# Mutating a minibinder against a putative quinol monooxygenase

The starting design is a 66-residue minibinder that rests its third helix against a bacterial putative quinol monooxygenase.

Target: MQEVFIVGEMQCAPDKIAEVETILTRLRAATRAEKGCIFYQFFEAENRPGVFATIEHWQNAEAEAAHWGTEHLREATSRLGPLLIGDMRLSRYNRTGGETGCI

Starting design: NKLTDKDGEKIVEKLKKILKSKDKKEARKTFKIAKRIRKRGGKFDFYEKERLDAIFRAVDDFLSEN

Co-folded model of the target and the binder:
Amino acid sequence: MQEVFIVGEMQCAPDKIAEVETILTRLRAATRAEKGCIFYQFFEAENRPGVFATIEHWQNAEAEAAHWGTEHLREATSRLGPLLIGDMRLSRYNRTGGETGCI
Amino acid sequence: NKLTDKDGEKIVEKLKKILKSKDKKEARKTFKIAKRIRKRGGKFDFYEKERLDAIFRAVDDFLSEN
């Protein structure tokens, strides 16, 4: 089954950044322990305070779907909702036809 | 009216059974039913929508011949 890559973005008001970072830090730690999680990290946009990106790499679609069934993601999403401006935006990708590890 | 978490759980449970199925013909039939339930349902909130999208993709991949 094919690997899954996810790129996402979320935004909060600048005065909510520390609270969002606390939630994301806890979410990241729990998510990295999940079976099939290859890479999971959050990033801050360089010149846009309150804008965060996520980059995720899952072994397959089943692993990524199982992630959505976890309590730690449900809880984190629930706590983030009131802090975010709008919804998260998530885009899912499949690796293109190239060989793994080839550059 | 907005659908509840209960309807989302029914769809998820059907889809999980497909992932364990040995009979892909019956599994595809169940998948079509799950699609209809979701399409006839009301709106799902952001979390439930993303969760449903993810498990539908996982089932679609599973049912595809490799």

The binder's Phe46 lies against target Thr77, Asp87, Met88 and Leu90. Binder Tyr47, Glu50, Arg51 and Ala54 gather around target Trp68, while binder Arg57 and Ala58 continue along the helix.

All structures here are computed, and the outcomes come from predicted interface scores rather than measured affinities. Each candidate mutates the incumbent, the best design so far, and is compared with it.

## Arg51Pro and Ala54Glu

Binder Arg51 touches target Trp68, and Ala54 touches target Ala65 and Trp68. What do proline and glutamate do here?

The modelled interface deteriorates sharply, leaving no reliable pose. Proline probably disrupts the helix, and glutamate may crowd a charge into a tight spot.

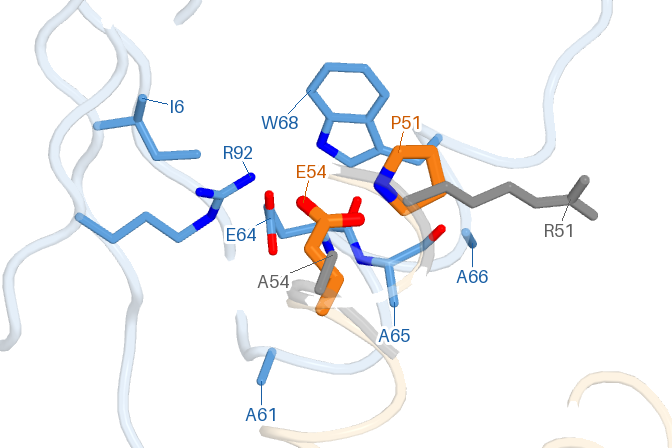
Arg51Pro and Ala54Glu overlaid on the earlier pose near target Ala65 and Trp68, with old side chains gray, new ones orange and target residues blue. Each close-up shows one of several predicted models, with close polar atoms joined by dashes; only those that persist from model to model count as bonds in the text.

## Ile55Leu and Asp61Ser

Binder Ile55 grazes target Ala65, and Asp61 grazes target Met1 and Ala61. Does changing such light contacts matter?

Predicted binding is stronger, and this becomes the incumbent. Leu55 settles against target Ala65, while Ser61 only brushes target Met1. Removing a negative charge near target Glu62 and Glu64 may help, but neither mutation is tested alone.

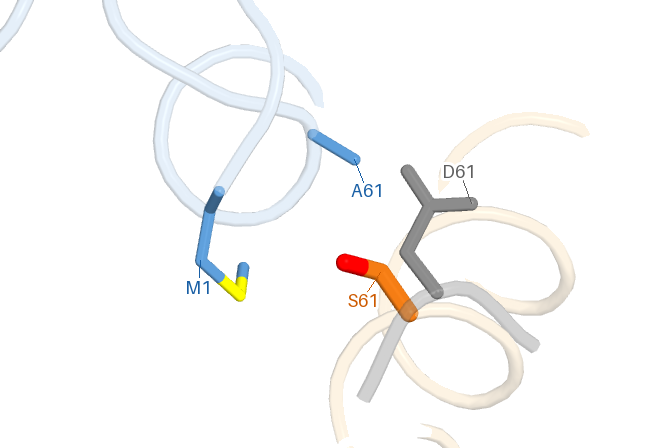
Asp61Ser beside target Met1 and Ala61.

## Ala54His and Ala58Val

Binder Ala54 faces target Ala65 and Trp68, and Ala58 faces target Ala61 and Glu62. What happens when both grow?

The candidate scores far below the incumbent. His54 gains a hydrogen bond to target Glu64, but binder Glu50 loses its salt bridge to target Arg92, Leu19 leaves target Glu62, and Leu55 leaves target Ala65. The added bulk probably props the helix away.

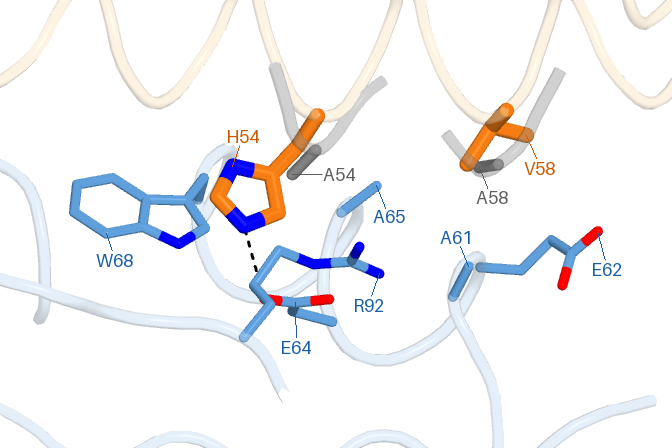
Ala54His and Ala58Val near target Ala61, Glu62, Glu64, Ala65 and Trp68.

## Glu50Thr and Arg57Gln

Binder Glu50 touches target Trp68 and Leu90 and pairs with target Arg92. Binder Arg57 pairs with target Glu64 but also lies near the like-charged Arg92. How do neutral replacements fare?

The candidate is predicted to bind worse. Thr50 touches target Trp68 and Met88, and Gln57 hydrogen-bonds to the backbone of target Leu90. The pose shifts, moving binder Phe46 off Leu90 toward target Gly81 and Leu84. The lost salt bridges may have kept the helix in register.

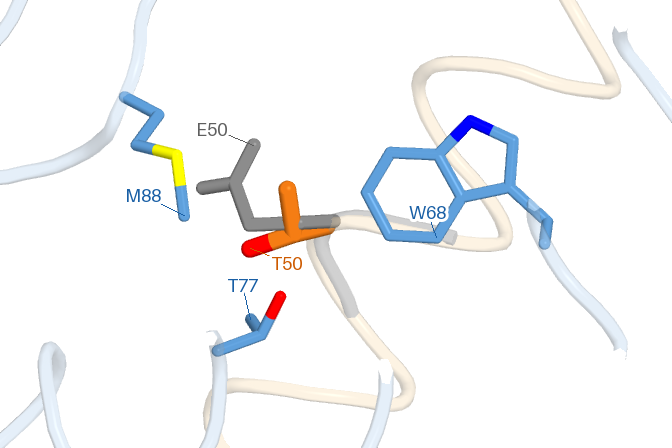
Glu50Thr near target Trp68, Thr77 and Met88, with the old binder overlaid on the new pose.

## Leu55Asn

Binder Leu55 rests on target Ala65. What follows from making it polar?

The modelled interface improves, and Asn55 is carried forward. It makes only glancing contact with target Ala65, so that packing seems dispensable. A polar group may suit this edge position, though the contacts don't explain the gain.

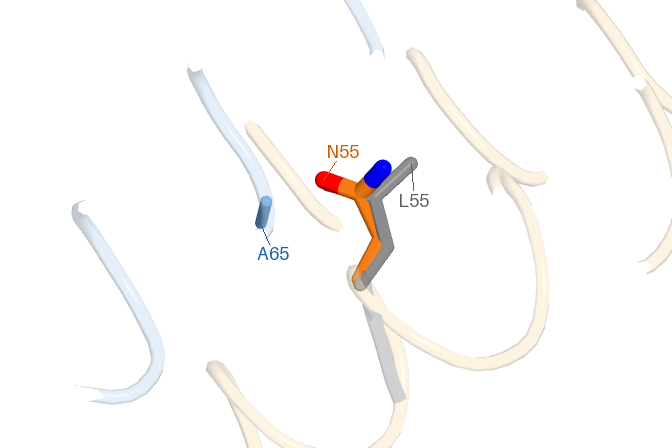
Leu55Asn beside target Ala65.

## Phe46Leu and Asn55Pro

Binder Phe46 now touches target Trp68, Asp87, Met88 and Leu90, while Asn55 skims target Ala65. What is the effect of leucine and proline?

Predicted binding is much weaker, and no dependable pose emerges. Leucine may underfill the ring's hydrophobic patch, and proline lacks the backbone NH that a helix relies on. Either could be responsible.

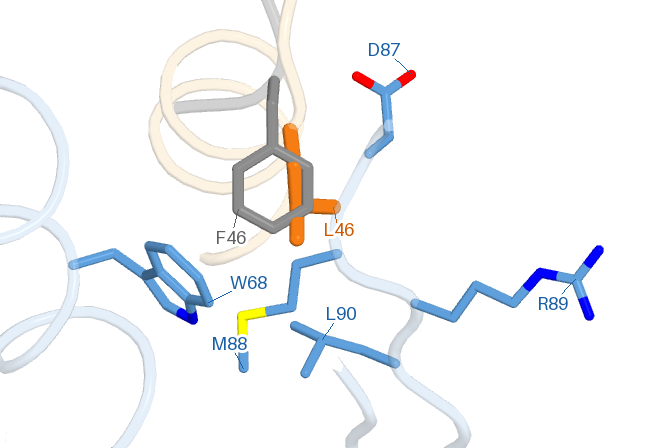
Phe46Leu among target Trp68, Asp87, Met88 and Leu90.

## Arg51Phe and Ala58Tyr

Binder Arg51 lies on target Trp68, and Ala58 on target Ala61 and Glu62. How do aromatic rings compare?

They score far below the incumbent. Phe51 still meets target Trp68, and Tyr58 adds target Met1 and Ala65. However, binder Leu19, Tyr47 and Ala54 lose target Glu62, Leu73 and Ala65 respectively, and binder Lys16 nears the like-charged target Arg74. The rings seem to unseat their neighbours.

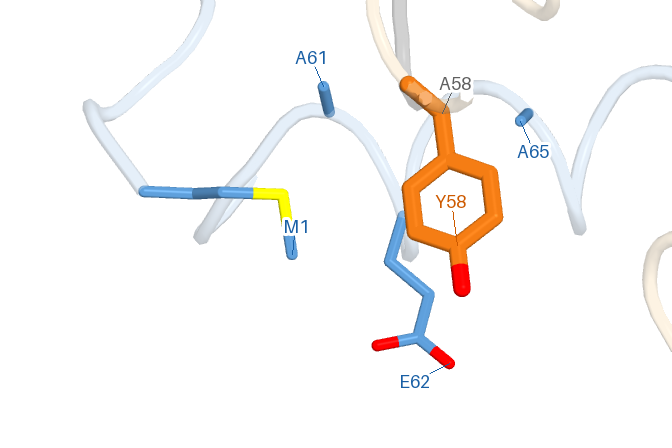
Ala58Tyr near target Met1, Ala61, Glu62 and Ala65.

## Tyr47Phe and Ala54Val

Binder Tyr47 hydrogen-bonds to the backbone of target Trp68 and touches target Leu73, Arg74 and Thr77. Binder Ala54 meets target Ala65 and Trp68. What does a more hydrophobic pair do?

The modelled interface deteriorates greatly. Lacking the hydroxyl, Phe47 loses the hydrogen bond and trades target Leu73 and Arg74 for Met88. Val54 adds target Glu64, while binder Phe46 leaves target Trp68. Both the missing hydroxyl and valine's bulk are plausible causes.

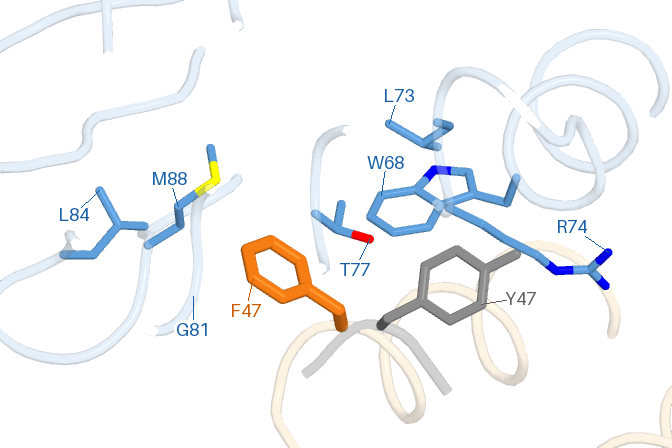
Tyr47Phe near target Trp68, Leu73, Arg74, Thr77 and Met88.

## Asp5Asn and Asp45Asn

Neither binder Asp5, in the first helix, nor Asp45, in a loop, steadily touches the target. What comes of neutralizing them?

The candidate is predicted to bind better and becomes the incumbent. The asparagines also make no steady contact, but binder Arg51 gains a hydrogen bond to the backbone of target Trp68. The benefit seems indirect, perhaps from reduced negative charge.

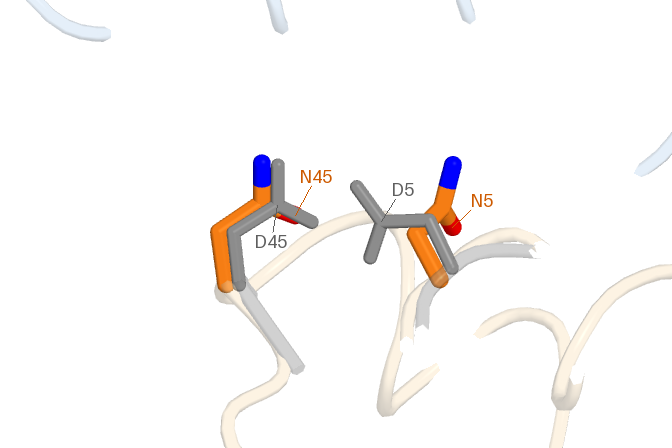
Asp5Asn and Asp45Asn, with no target residue near enough to draw.

## Arg51Leu and Ser61Ala

Binder Arg51 both lies on and hydrogen-bonds to target Trp68, while Ser61 brushes target Met1 and Ala61. How do nonpolar replacements score?

They score below the incumbent. Leu51 keeps the packing but loses the hydrogen bond, Ala61 only grazes target Met1, and binder Tyr47 loses target Leu73. Arginine's long, polar side chain may fit here better than leucine.

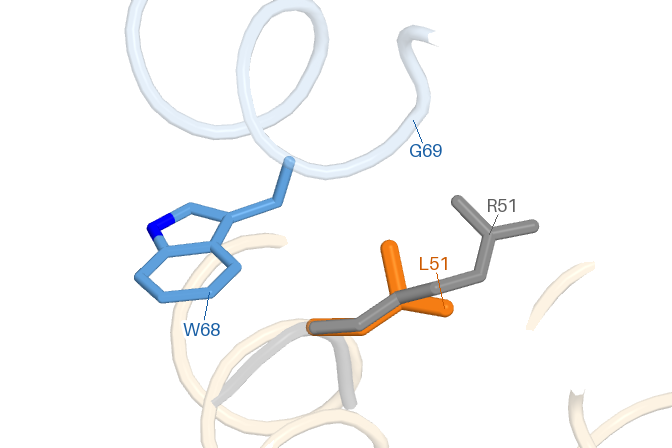
Arg51Leu beside target Trp68 and Gly69.

## Arg51Lys and Ala58Pro

Binder Arg51 engages target Trp68, and Ala58 sits on target Ala61. Where do lysine and proline lead?

Predicted binding is far weaker, with no trustworthy pose. Lysine preserves the charge, so proline distorting the helix is the likelier cause, though the two aren't separated.

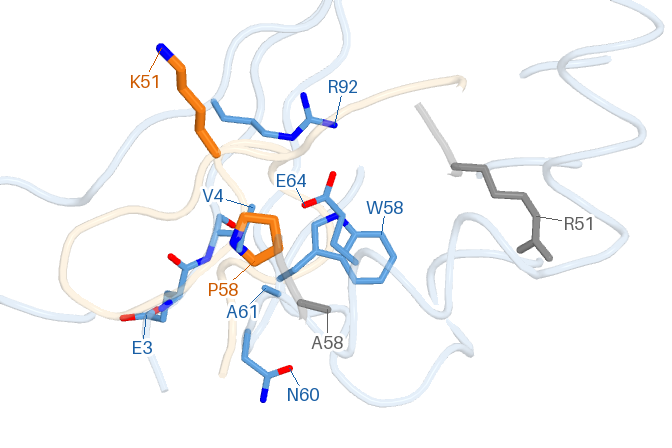
Arg51Lys and Ala58Pro overlaid on the earlier pose, near target Asn60, Ala61, Glu64 and Arg92.

## Glu50Ser and Arg51Gln

Binder Glu50 and Arg51 both touch target Trp68, and Glu50 also reaches target Leu90 and Arg92. What happens without their charges?

The candidate is predicted to bind much worse. Gln51 retains the packing and backbone hydrogen bond at target Trp68, but Ser50 keeps only Trp68. That points to the lost salt bridge and Leu90 contact, without isolating them.

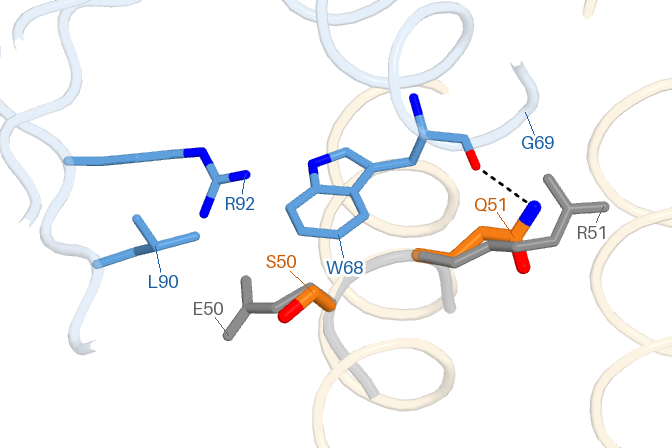
Glu50Ser and Arg51Gln near target Trp68, Gly69, Leu90 and Arg92.

## Ser61Gln

Binder Ser61 lightly touches target Met1 and Ala61. What does a longer polar side chain change?

The score is about level, so the incumbent stays. Gln61 packs against both residues and hydrogen-bonds to the backbones of target Gln2 and Ala61. Such peripheral bonds may merely replace bonds to water.

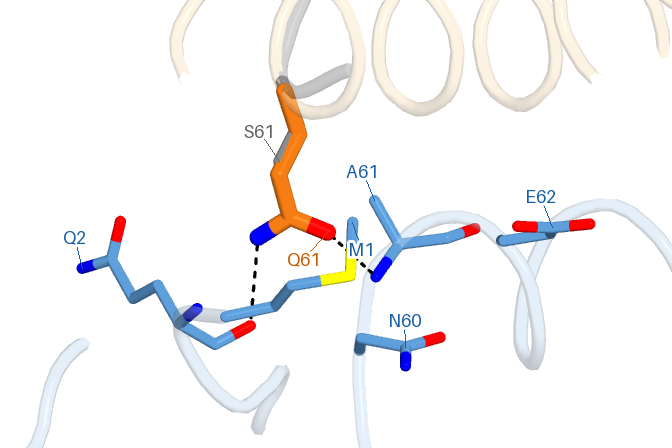
Ser61Gln near target Met1, Gln2 and Ala61.

## Ala58Lys

Binder Ala58 rests on target Ala61, close to target Glu62. How does a positive charge fare?

The modelled interface deteriorates severely. Lys58 adds target Glu62 and Ala65, but binder Leu19 loses Glu62, Tyr47 loses target Leu73, and Arg51 loses its hydrogen bond. This single mutation suggests that position 58 has little spare room.

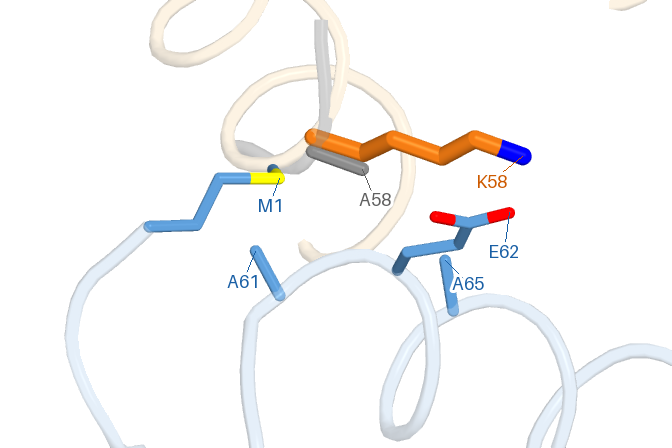
Ala58Lys near target Ala61, Glu62 and Ala65.

## Glu65Asp

Binder Glu65, in the terminal loop, touches target Met1. Does shortening it matter?

Predicted binding is essentially unchanged, and Glu65 stays. Asp65 only skims target Met1, and binder Arg51 loses its hydrogen bond, so neither contact appears decisive.

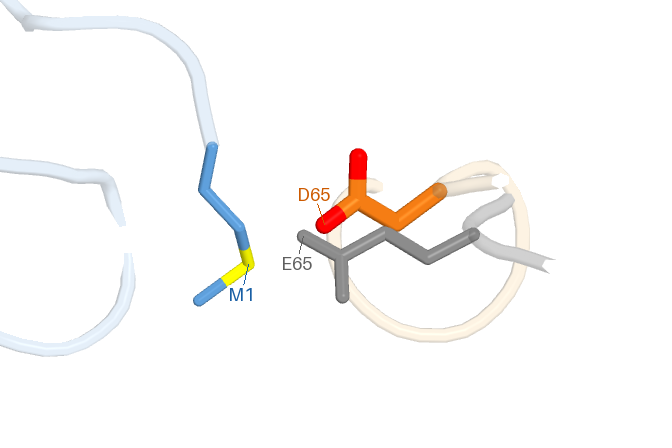
Glu65Asp beside target Met1.

## Ala54Leu and Ala58Glu

Binder Ala54 meets target Ala65 and Trp68, and Ala58 meets target Ala61. What do leucine and glutamate bring?

The candidate scores far below the incumbent and finds no convincing pose. Both probably crowd the target's helix, and glutamate may also be repelled by target Glu62.

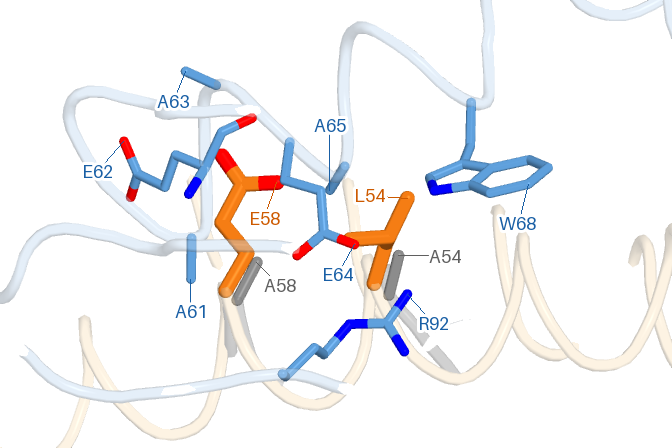
Ala54Leu and Ala58Glu overlaid on the earlier pose, near target Ala61, Glu62, Ala65 and Trp68.

## Ala58Arg

Binder Ala58 again starts against target Ala61. How does arginine compare?

It is predicted to bind far worse. Arg58 touches target Ala61 and Ala65 and forms a salt bridge with target Glu62, yet binder Leu19 loses Glu62 and Arg51 loses its hydrogen bond. Matching charges apparently cannot offset the bulk.

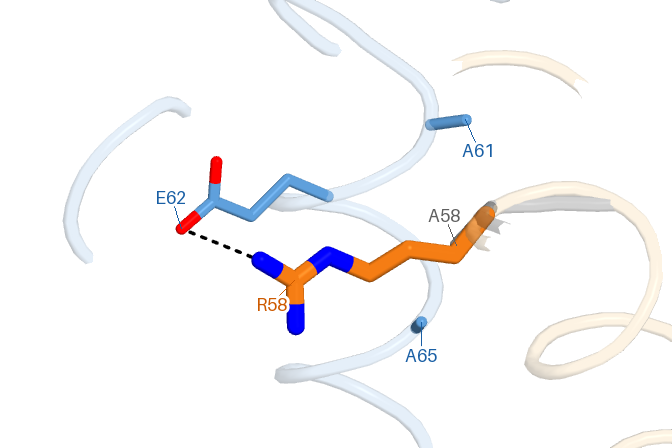
Ala58Arg near target Ala61, Glu62 and Ala65.

## The final design and the target's preferences

The best design carries Asp5Asn, Asp45Asn, Ile55Asn and Asp61Ser. It scores far above the start, with a confidently predicted interface.

Final design: NKLTNKDGEKIVEKLKKILKSKDKKEARKTFKIAKRIRKRGGKFNFYEKERLDANFRAVDSFLSEN

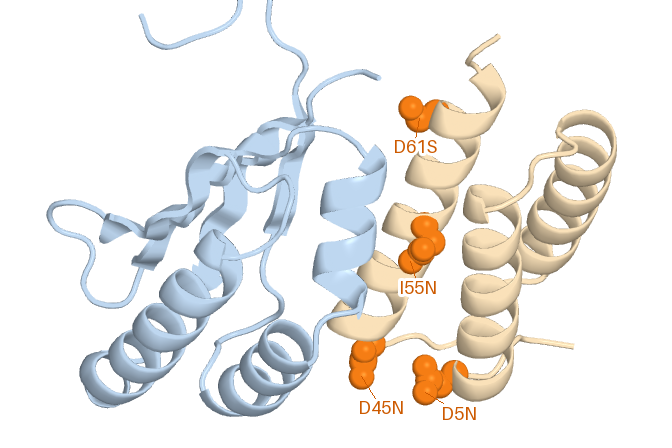
The final complex, with the target pale blue, the binder pale orange and side chains that differ from the start as orange spheres.

The predictions favor an unbroken third helix built around target Trp68. Binder Phe46 covers the patch at target Met88 and Leu90, Tyr47 offers a ring and a hydroxyl, and Arg51 lies along the tryptophan. Binder Glu50 and Arg57 supply opposite charges to target Arg92 and Glu64. These positions changed only in paired mutations, so their individual worth is inferred.

Where the helices meet, the predictions favor alanine at binder positions 54 and 58, with the clearest evidence at 58, and leave binder Leu19 against target Glu62. The gains come from the margins, with neutral polar residues at binder positions 5, 45, 55 and 61. The models argue against proline in the binding helix, removing the salt bridges, and enlarging either alanine, even when that creates new contacts.